# Nanobody design against an Acidobacteriaceae PepSY domain-containing protein

The target is a PepSY domain-containing protein from Acidobacteriaceae, and the sequence used may cover just one of its domains. The site considered here is a helical stretch, a neighbouring strand and the loops around them. The binder is a nanobody (VHH). All structures, and all gains, losses and neutral effects described below, are computed estimates rather than measurements.

Target sequence: MKKLVVPTVLMLASSVACYADADKKITEAQLPAAVRATAQRETSGAMVKGYLTEIERGARVYEVETMVSGHSRDLQISADGTLTEVEEEVPFDRLSASVKAGLMAKAKDAKIVKVESLTKRGKLVAYEGSTVKGSHHGEVQVGPDGQPLSHEE

Starting nanobody: DVQLVESGGGLVQAGGSLRLSCAASGFTFNILADYWGRQAPGKGREWVSGIDLKNGDKAYASSVKGRFTISRDNAKNTLYLQMNNLKPEDTALYYCVKMVGVYDEEVGGTVMELYWGQGTQVTVSS

Co-folded model of the target and the binder:
């Protein structure tokens, strides 16, 4: 279940649905103390756009959406204050040749409109390309070295 | 008009060599990288090798590393793939691809787009 990978753009705008859990906008004051401490520490130097909460795999999680130097950097923090995921936009010219190659192979004839790195618990686990083909929006993932993943991250 | 024209494919015995070329013309875009891709019968597309146009860094799929060498002649705007020690598993349609950065008004920013050649067939007999 990968709402964090796609949702920040559009698909999650309104959903309160019981499936993937609708994101709920919240304020900084509504963060649990441990989560707020992590958010403040990890977003130093960033412009915070907002905070969200949702249930993911049966657990309450918090997301901090930020902009850093003109690109997005979104954090996921567990209720105990652990930084569990970072999803950060990577400029195309900063991608390695192998990552570009892997994303190209997965995207086929779709346009890649954005690439994000996904770090889980301090470890880079994937790059994700947001794709557009006509009116269809999608995503493709590759591993840190641009190779196919055996599972979606 | 943008064109990518591959050549150099053919039939070769296992253990043999081929050199593929891809001539490009009509590109006025910001080219980020050049790639060789391939598609074997009944399989999806896979990347083979790439070269970053900014710093010249090269990348290879694990299945071809040590056997294939990518290179460019910038003056001729031509991409090459030297394929040595060919195996039956290398049989595929080989195509060159350019990854370019293009401003997209609907997105409001630069997107990566791919331009594909028509491909050149490589067949490796045992």
């Amino acid at each position: 279940m990968k709402k964090l990978v796609v949702p920040t753009v559009l698909m999650l705008a309104s959903s309160v649905a019981c499936y993937a859990d609708a994101d709920k906008k919240i304020t900084e004051a509504q963060l649990p103390a441990a989560v707020r401490a992590t958010a403040q520490r990890e977003t130093s130097g960033a412009m915070v756009k907002g905070y969200l909460t949702e249930i993911e795999r049966g657990a309450r999680v918090y997301e901090v959406e930020t902009m850093v130097s003109g690109h997005s950097r979104d954090l996921q923090i567990s209720a105990d204050g652990t930084l569990t995921e970072v999803e950060e936009e990577v400029p195309f010219d900063r991608l390695s040749a192998s990552v570009k190659a892997g994303l190209m192979a997965k995207a086929k004839d779709a346009k890649i409109v954005k690439v994000e790195s996904l770090t889980k618990r301090g470890k880079l686990v994937a790059y994700e390309g947001s794709t557009v083909k006509g009116s269809h929006h999608g995503e493709v993932q590759v591993g840190p070295d641009g190779q196919p993943l055996s599972h979606e991250e | 008009d943008v064109q990518l024209v591959e050549s150099g494919g053919g039939l070769v015995q296992a253990g043999g060599s081929l050199r593929l070329s891809c001539a490009a013309s009509g590109f006025t875009f910001n080219i980020l990288a050049d790639y060789w891709g391939r598609q074997a019968p009944g399989k999806g597309r896979e990347w083979v090798s790439g070269i970053d146009l900014k710093n010249g860094d090269k990348a290879y799929a694990s299945s071809v590393k040590g056997r294939f060498t990518i290179s460019r002649d910038n003056a001729k705007n031509t991409l090459y793939l030297q394929m040595n020690n060919l195996k039956p598993e290398d049989t595929a349609l080989y195509y060159c691809v350019k990854m370019v950065g293009v401003y997209d008004e609907e997105v409001g920013g630069t997107v990566m787009e791919l331009y594909w050649g028509q491909g050149t067939q490589v067949t490796v007999s045992s």

Numbering runs sequentially along each chain and follows no antibody scheme. Every change is in the nanobody, and target residues are labelled as such. Each mutant is built on and compared with the working design, meaning the best one so far.

## Met112→Leu + Glu113→Tyr + Leu114→Pro

These three neighbours lie in CDR3. The starting nanobody cannot be placed reliably on the target, so they have no contacts to report. The mutant is a far better predicted binder and becomes the working design.

Leu112 packs against target Phe92 and Ile112, and its backbone hydrogen bonds to that of target Ile112. Tyr113 lies against target Lys111, and Pro114 against target Met104. Nonpolar contact and backbone pairing plausibly anchor the loop, though no single change can take the credit.

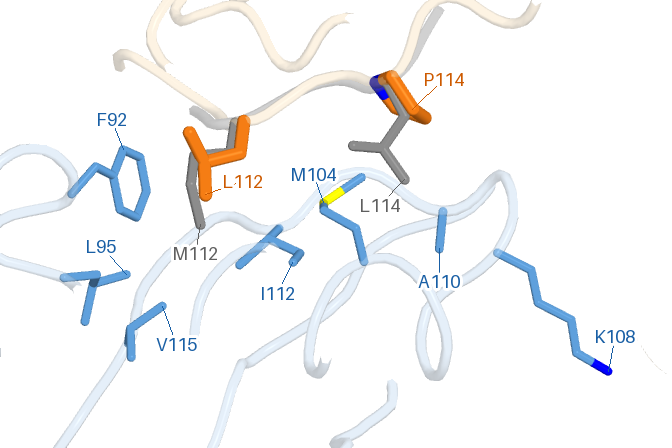
Met112→Leu and Leu114→Pro near target Phe92, Met104 and Ile112, with old side chains in gray, new ones in orange and target residues in blue. These views use one predicted model apiece and draw its polar contacts as dashes; the discussion ignores those that don't recur across predictions.

## Leu32→Asp + Asp52→Asn + Tyr113→Glu

Leu32 in CDR1 grazes target Phe92 and Lys100, Asp52 in CDR2 forms a salt bridge with target Lys100, and Tyr113 rests on target Lys111. Predicted affinity is lower for this mutant, which is dropped.

Asp32 and Glu113 hold no lasting contact, and Asn52 only brushes target Ser96. Thr110 gains packing on target Phe92, but Tyr35, Ala59 and Val111 lose theirs on target Met104, Ser98 and Val113, respectively. Trading hydrophobic side chains for acids may loosen the interface as a whole.

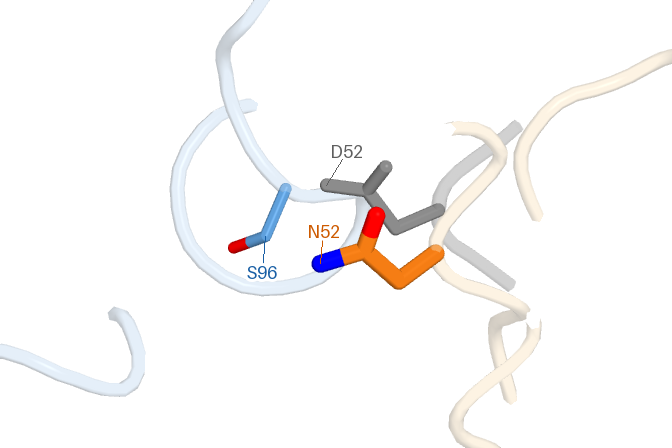
Asp52→Asn beside target Ser96, with the old binder laid onto the new pose.

## Ile51→Arg

Ile51 in CDR2 makes only glancing contact with target Ala97. The change is predicted to be harmless but no real help, and the working design stays as it is.

Arg51 touches target Ala97 just as lightly, which suggests that this side chain contributes little to the interface. Elsewhere, Tyr35 gains a hydrogen bond to the backbone of target Ala105 and framework Trp47 packs on target Gly102, without evident benefit.

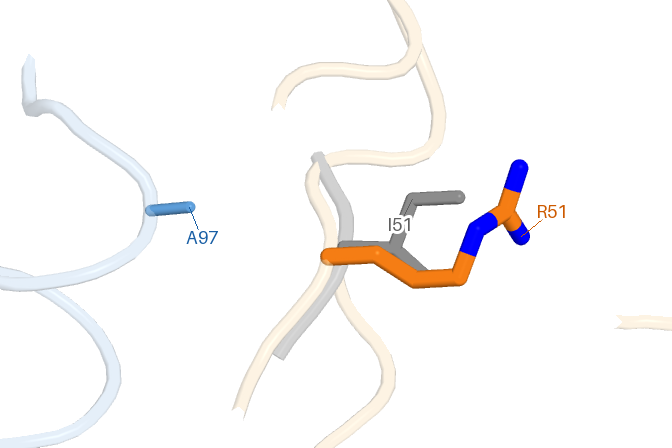
Ile51→Arg beside target Ala97.

## Tyr35→Phe + Asp104→Trp + Val107→Ile

Tyr35 in CDR1 sits on target Ala101 and Met104. In CDR3, Asp104 packs and forms a salt bridge with target Lys111, while Val107 meets target Val113. The mutant is expected to be a much weaker binder and is not kept.

The model finds no dependable placement for it. Replacing the charge partner of target Lys111 with a bulky ring is a plausible cause, but the missing hydroxyl at 35 or the larger residue at 107 could also matter.

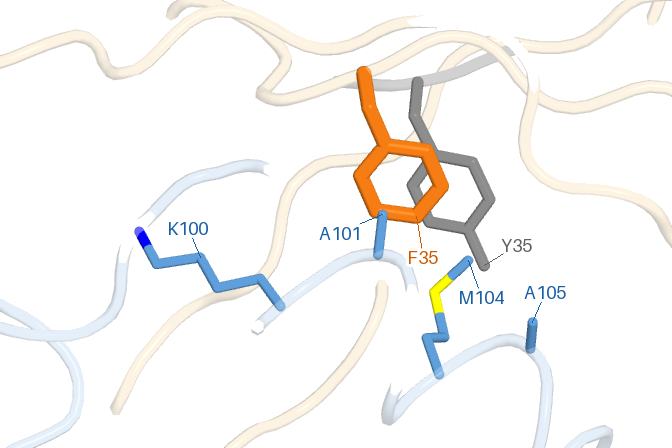
Tyr35→Phe with target Lys100, Ala101, Met104 and Ala105.

## Asp52→Asn + Thr110→Asp + Pro114→Leu

Asp52 pairs with target Lys100, Thr110 in CDR3 lightly touches target Phe92 and Val113, and Pro114 packs on target Met104. Together the changes are predicted to impair binding severely, so the working design stands.

The binding mode becomes uncertain. An acid at 110 may suit its nonpolar surroundings poorly, and losing proline may relax the shape of CDR3. Neither effect can be separated from the change at 52.

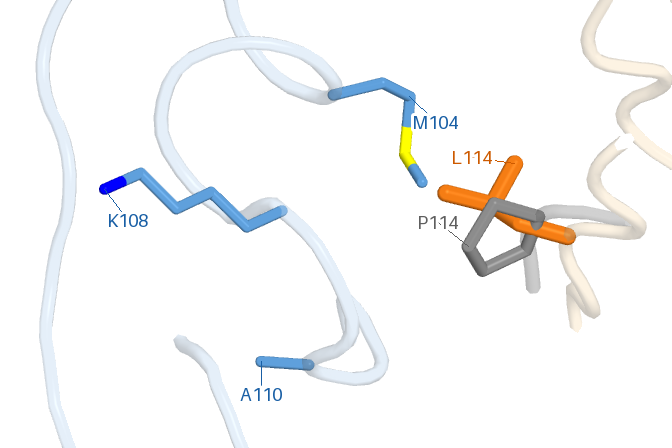
Pro114→Leu near target Met104, Lys108 and Ala110, with the mutant laid onto the earlier design's pose.

## Tyr35→Leu + Asp52→Phe + Leu112→Tyr

Tyr35 covers target Ala101 and Met104, Asp52 pairs with target Lys100, and Leu112 lies against target Phe92 and Ile112. This mutant is a far poorer predicted binder and is discarded.

No convincing complex emerges. Phenylalanine offers the target lysine no hydrogen bond, leucine at 35 has less surface to pack, and tyrosine may crowd the space at 112. Any of these could be responsible.

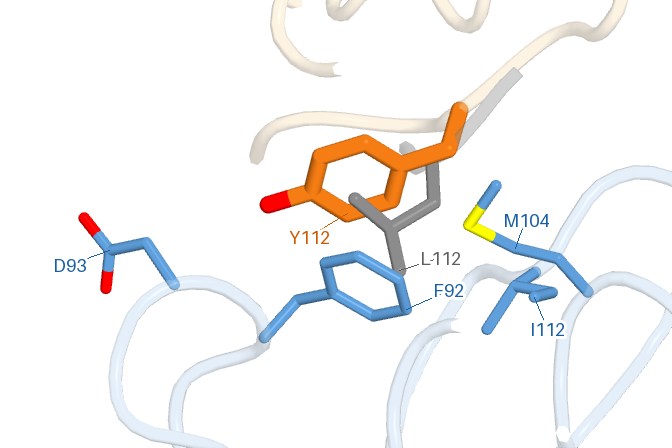
Leu112→Tyr with target Phe92, Asp93, Met104 and Ile112.

## Gly50→Leu

Gly50 in CDR2 only skims target Ala97. Predicted affinity is about the same with leucine, and the change is not carried forward.

Leu50 packs against target Ala97, Lys100 and Ala101 on the helix. There appears to be room for it, but the added contact brings no predicted gain.

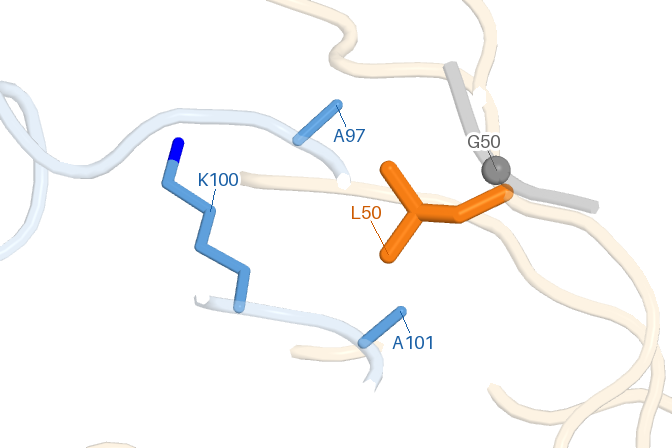
Gly50→Leu with target Ala97, Lys100 and Ala101.

## Ala59→Thr + Thr110→Phe + Leu112→Ser

Ala59 in CDR2 sits against target Ala97 and Ser98. Thr110 grazes target Phe92 and Val113, and Leu112 packs on target Phe92 and Ile112. The combination is predicted to be very harmful and is set aside.

The nanobody no longer has a well-defined position. Serine removes most of the hydrophobic surface at 112, a likely cost, while the larger residues at 59 and 110 may not fit.

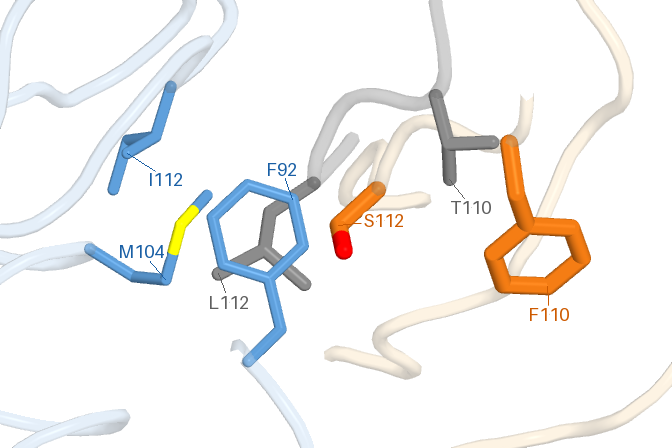
Leu112→Ser and Thr110→Phe near target Phe92, Met104 and Ile112, with the mutant laid onto the earlier design's pose.

## Tyr35→Trp + Thr110→Leu + Tyr113→Glu

Tyr35 contacts target Ala101 and Met104, Thr110 is at the edge of target Phe92 and Val113, and Tyr113 lies along target Lys111. The mutant is expected to be a weaker binder, leaving the working design in place.

Trp35 shifts to target Met104 and Ala105, and Leu110 packs on target Phe92. Glu113 keeps contact with target Lys111 and adds a salt bridge to it. These contacts look reasonable and do not explain the decline.

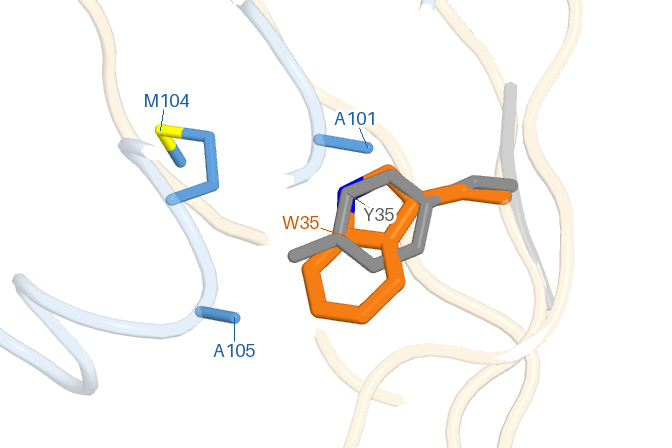
Tyr35→Trp with target Ala101, Met104 and Ala105.

## Ala33→Tyr

Ala33 in CDR1 is in faint contact with target Lys100. This single change makes predicted affinity much lower, and alanine stays.

The mutant cannot be docked with confidence. The likely reason is steric: there may be no space for an aromatic ring this close to the target helix. A residue that makes little contact is therefore not always free to change.

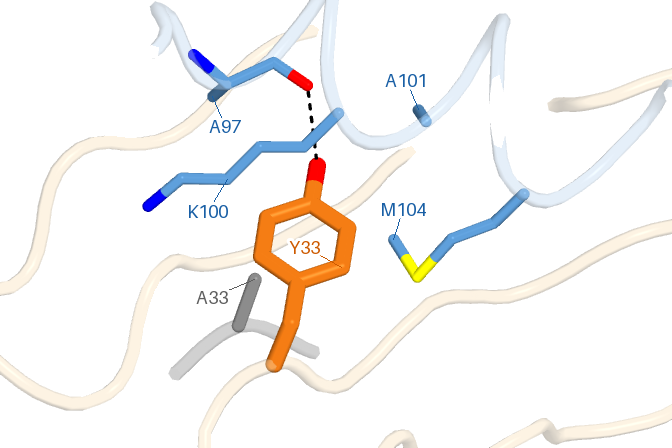
Ala33→Tyr with target Ala97, Lys100, Ala101 and Met104.

## Leu32→Val + Glu106→Arg + Val107→Ser

Leu32 brushes target Phe92 and Lys100. In CDR3, Glu106 has no persistent partner and Val107 packs on target Val113. The result is a much poorer predicted binder, which is not retained.

Its placement is unresolved. Shorter side chains at 32 and 107 may give up nonpolar contact, and reversing the charge at 106 may be unfavorable near a lysine-rich site.

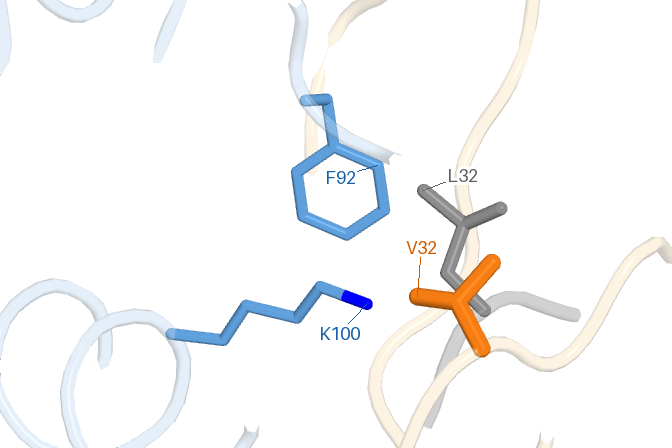
Leu32→Val with target Phe92 and Lys100.

## Leu112→Pro

Leu112 packs on target Phe92 and Ile112 and pairs with the backbone of the latter. Proline here is predicted to be strongly harmful, so leucine remains.

No reliable complex is found. Proline lacks a backbone NH and restricts the chain's geometry, so it probably disrupts pairing with the target strand while also removing leucine's reach toward target Phe92.

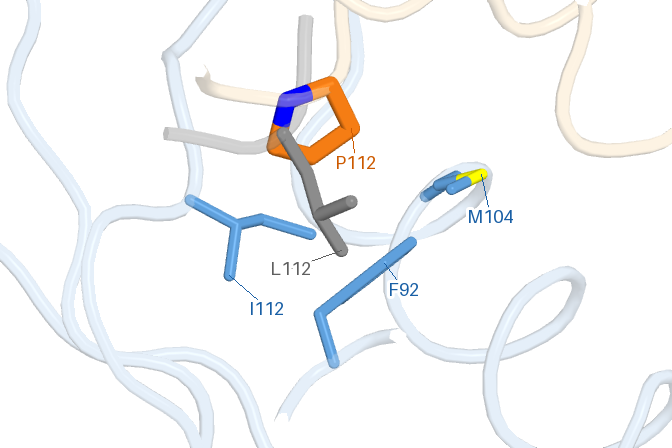
Leu112→Pro with target Phe92, Met104 and Ile112.

## Met99→Ile

Met99 in CDR3 packs against target Lys100 and Met104. The change is predicted to improve binding, and this mutant becomes the working design.

Ile99 keeps the same partners, while Leu32 now packs on target Lys100 and Thr110 on target Phe92. The branched, less flexible side chain may seat the nanobody more snugly against the helix, letting other residues close in.

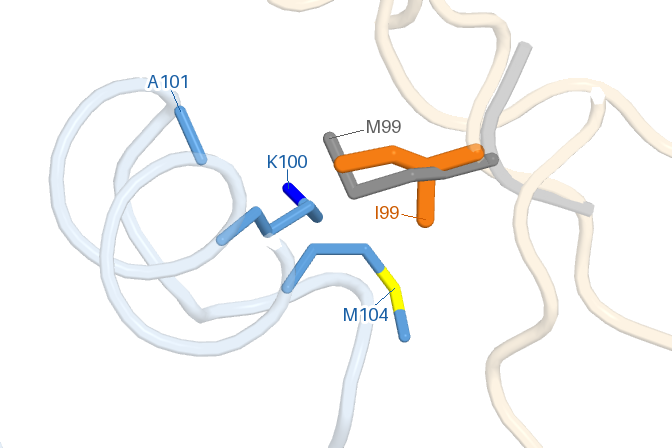
Met99→Ile with target Lys100, Ala101 and Met104.

## Leu32→Arg + Thr110→Asn + Tyr113→Phe

Leu32 rests on target Lys100, Thr110 on target Phe92 and Tyr113 on target Lys111. Predicted affinity is far lower after these changes, and none is adopted.

The model cannot settle on a binding mode. Arg32 would put a positive charge beside a target lysine, and Asn110 would bring a more polar group to an aromatic ring. The cost of removing the hydroxyl at 113 is not isolated.

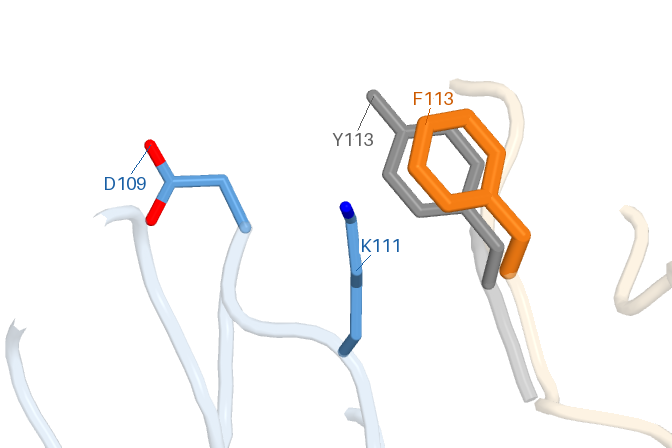
Tyr113→Phe near target Asp109 and Lys111, with the mutant laid onto the earlier design's pose.

## Gly50→Tyr + Ile51→Val + Tyr113→Ile

Gly50 and Ile51 both graze target Ala97, and Tyr113 packs on target Lys111. This mutant is expected to be a far weaker binder and is rejected.

Tyr50 packs on target Ala97, Lys100 and Ala101, Val51 loses steady contact, and Ile113 still meets target Lys111. Trp47 gains packing on target Ala105 but loses its hydrogen bond to the backbone of target Gly146. Leu32 and Tyr35 come away from target Lys100 and Ala101, respectively. Tyrosine may wedge the surfaces apart where leucine fitted, although the other changes could contribute.

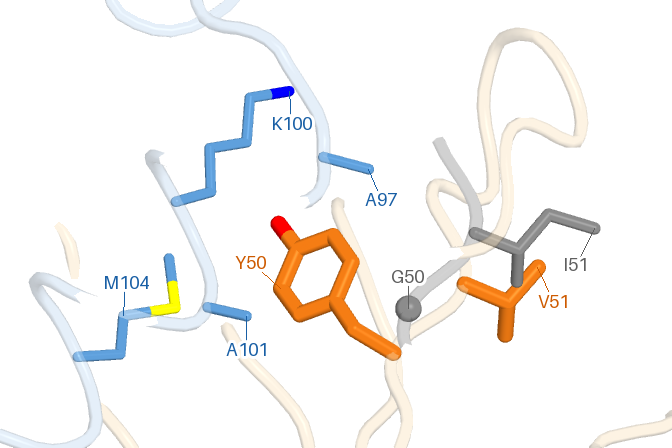
Gly50→Tyr and Ile51→Val with target Ala97, Lys100, Ala101 and Met104.

## Asp52→Asn + Gly101→Ile + Val102→Tyr

Asp52 forms its salt bridge with target Lys100, while Gly101 and Val102 in CDR3 make no stable contact. The set is predicted to be helpful and gives the new working design.

Asn52 hydrogen bonds to target Lys100 and the backbone of target Leu95, and packs on target Ala97. Ile101 reaches target Phe92, and Tyr102 lightly touches target Lys111. Leu32 gains packing on target Phe92 and Ala59 on target Ala97, while Leu112 stops packing on target Ile112 but keeps the backbone hydrogen bond.

Fuller burial of target Phe92 may account for the gain. Asp52→Asn also appears in two poorer predicted binders, so its own effect is unclear.

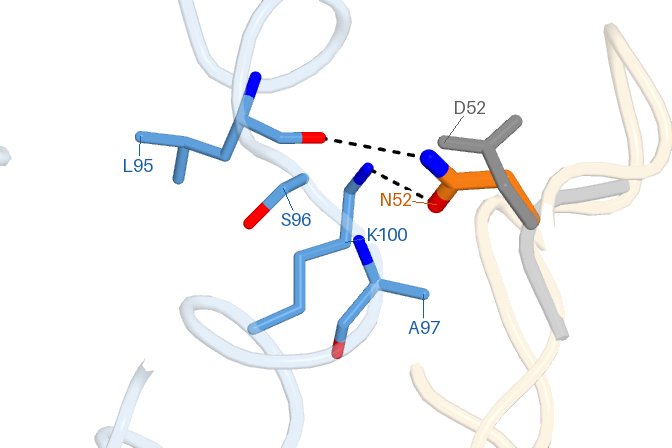
Asp52→Asn with target Leu95, Ser96, Ala97 and Lys100.

## The resulting design

The best design overall carries Asp52→Asn + Met99→Ile + Gly101→Ile + Val102→Tyr + Met112→Leu + Glu113→Tyr + Leu114→Pro. It is a far better predicted binder than the starting nanobody, and its interface is modelled with confidence.

Final sequence: DVQLVESGGGLVQAGGSLRLSCAASGFTFNILADYWGRQAPGKGREWVSGINLKNGDKAYASSVKGRFTISRDNAKNTLYLQMNNLKPEDTALYYCVKIVIYYDEEVGGTVLYPYWGQGTQVTVSS

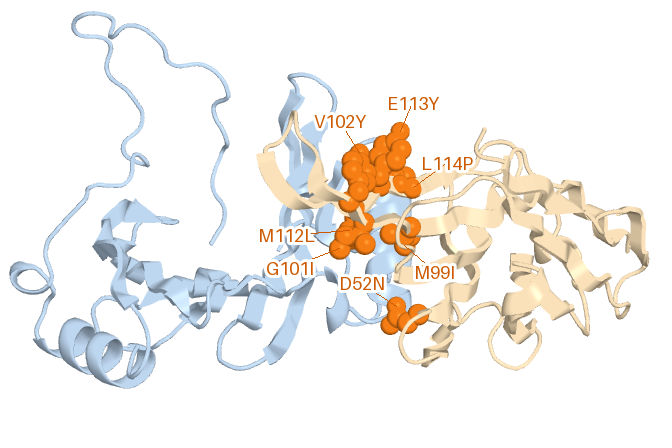
The whole complex, with the target in pale blue, the nanobody in pale orange and side chains that differ from the start as orange spheres.

## What this target wants from a binder

The predictions favor nonpolar cover for target Phe92, supplied by Leu32, Ile101, Thr110 and Leu112, and for target Met104, supplied by Tyr35, Ile99 and Pro114. Isoleucine is preferred to methionine at 99. Position 112 needs a backbone able to pair with target Ile112, and leucine suits it best among the residues tried.

Along the target strand, the favored design meets Lys111 with the acidic Asp104 and packing from the nanobody's Val111 and Tyr113. It meets target Val113 with its valines at 107 and 111. Against the helix it keeps small residues at 33 and 59 and gives target Lys100 a polar partner at 52, which need not be charged. At the edges, Lys54 forms a salt bridge with target Asp93, framework Trp47 packs on the helix and hydrogen bonds to the backbone of target Gly146, and framework Trp116 rests on target Lys108.

The clearest things to avoid are tyrosine at 33 and proline at 112, each predicted to be very harmful alone. Charges at 32 or 110, tyrosine at 50, and replacements for Tyr35 or Tyr113 occur only in poorer predicted binders, though always alongside other changes. Leucine at 50 and arginine at 51 are tolerated without predicted benefit.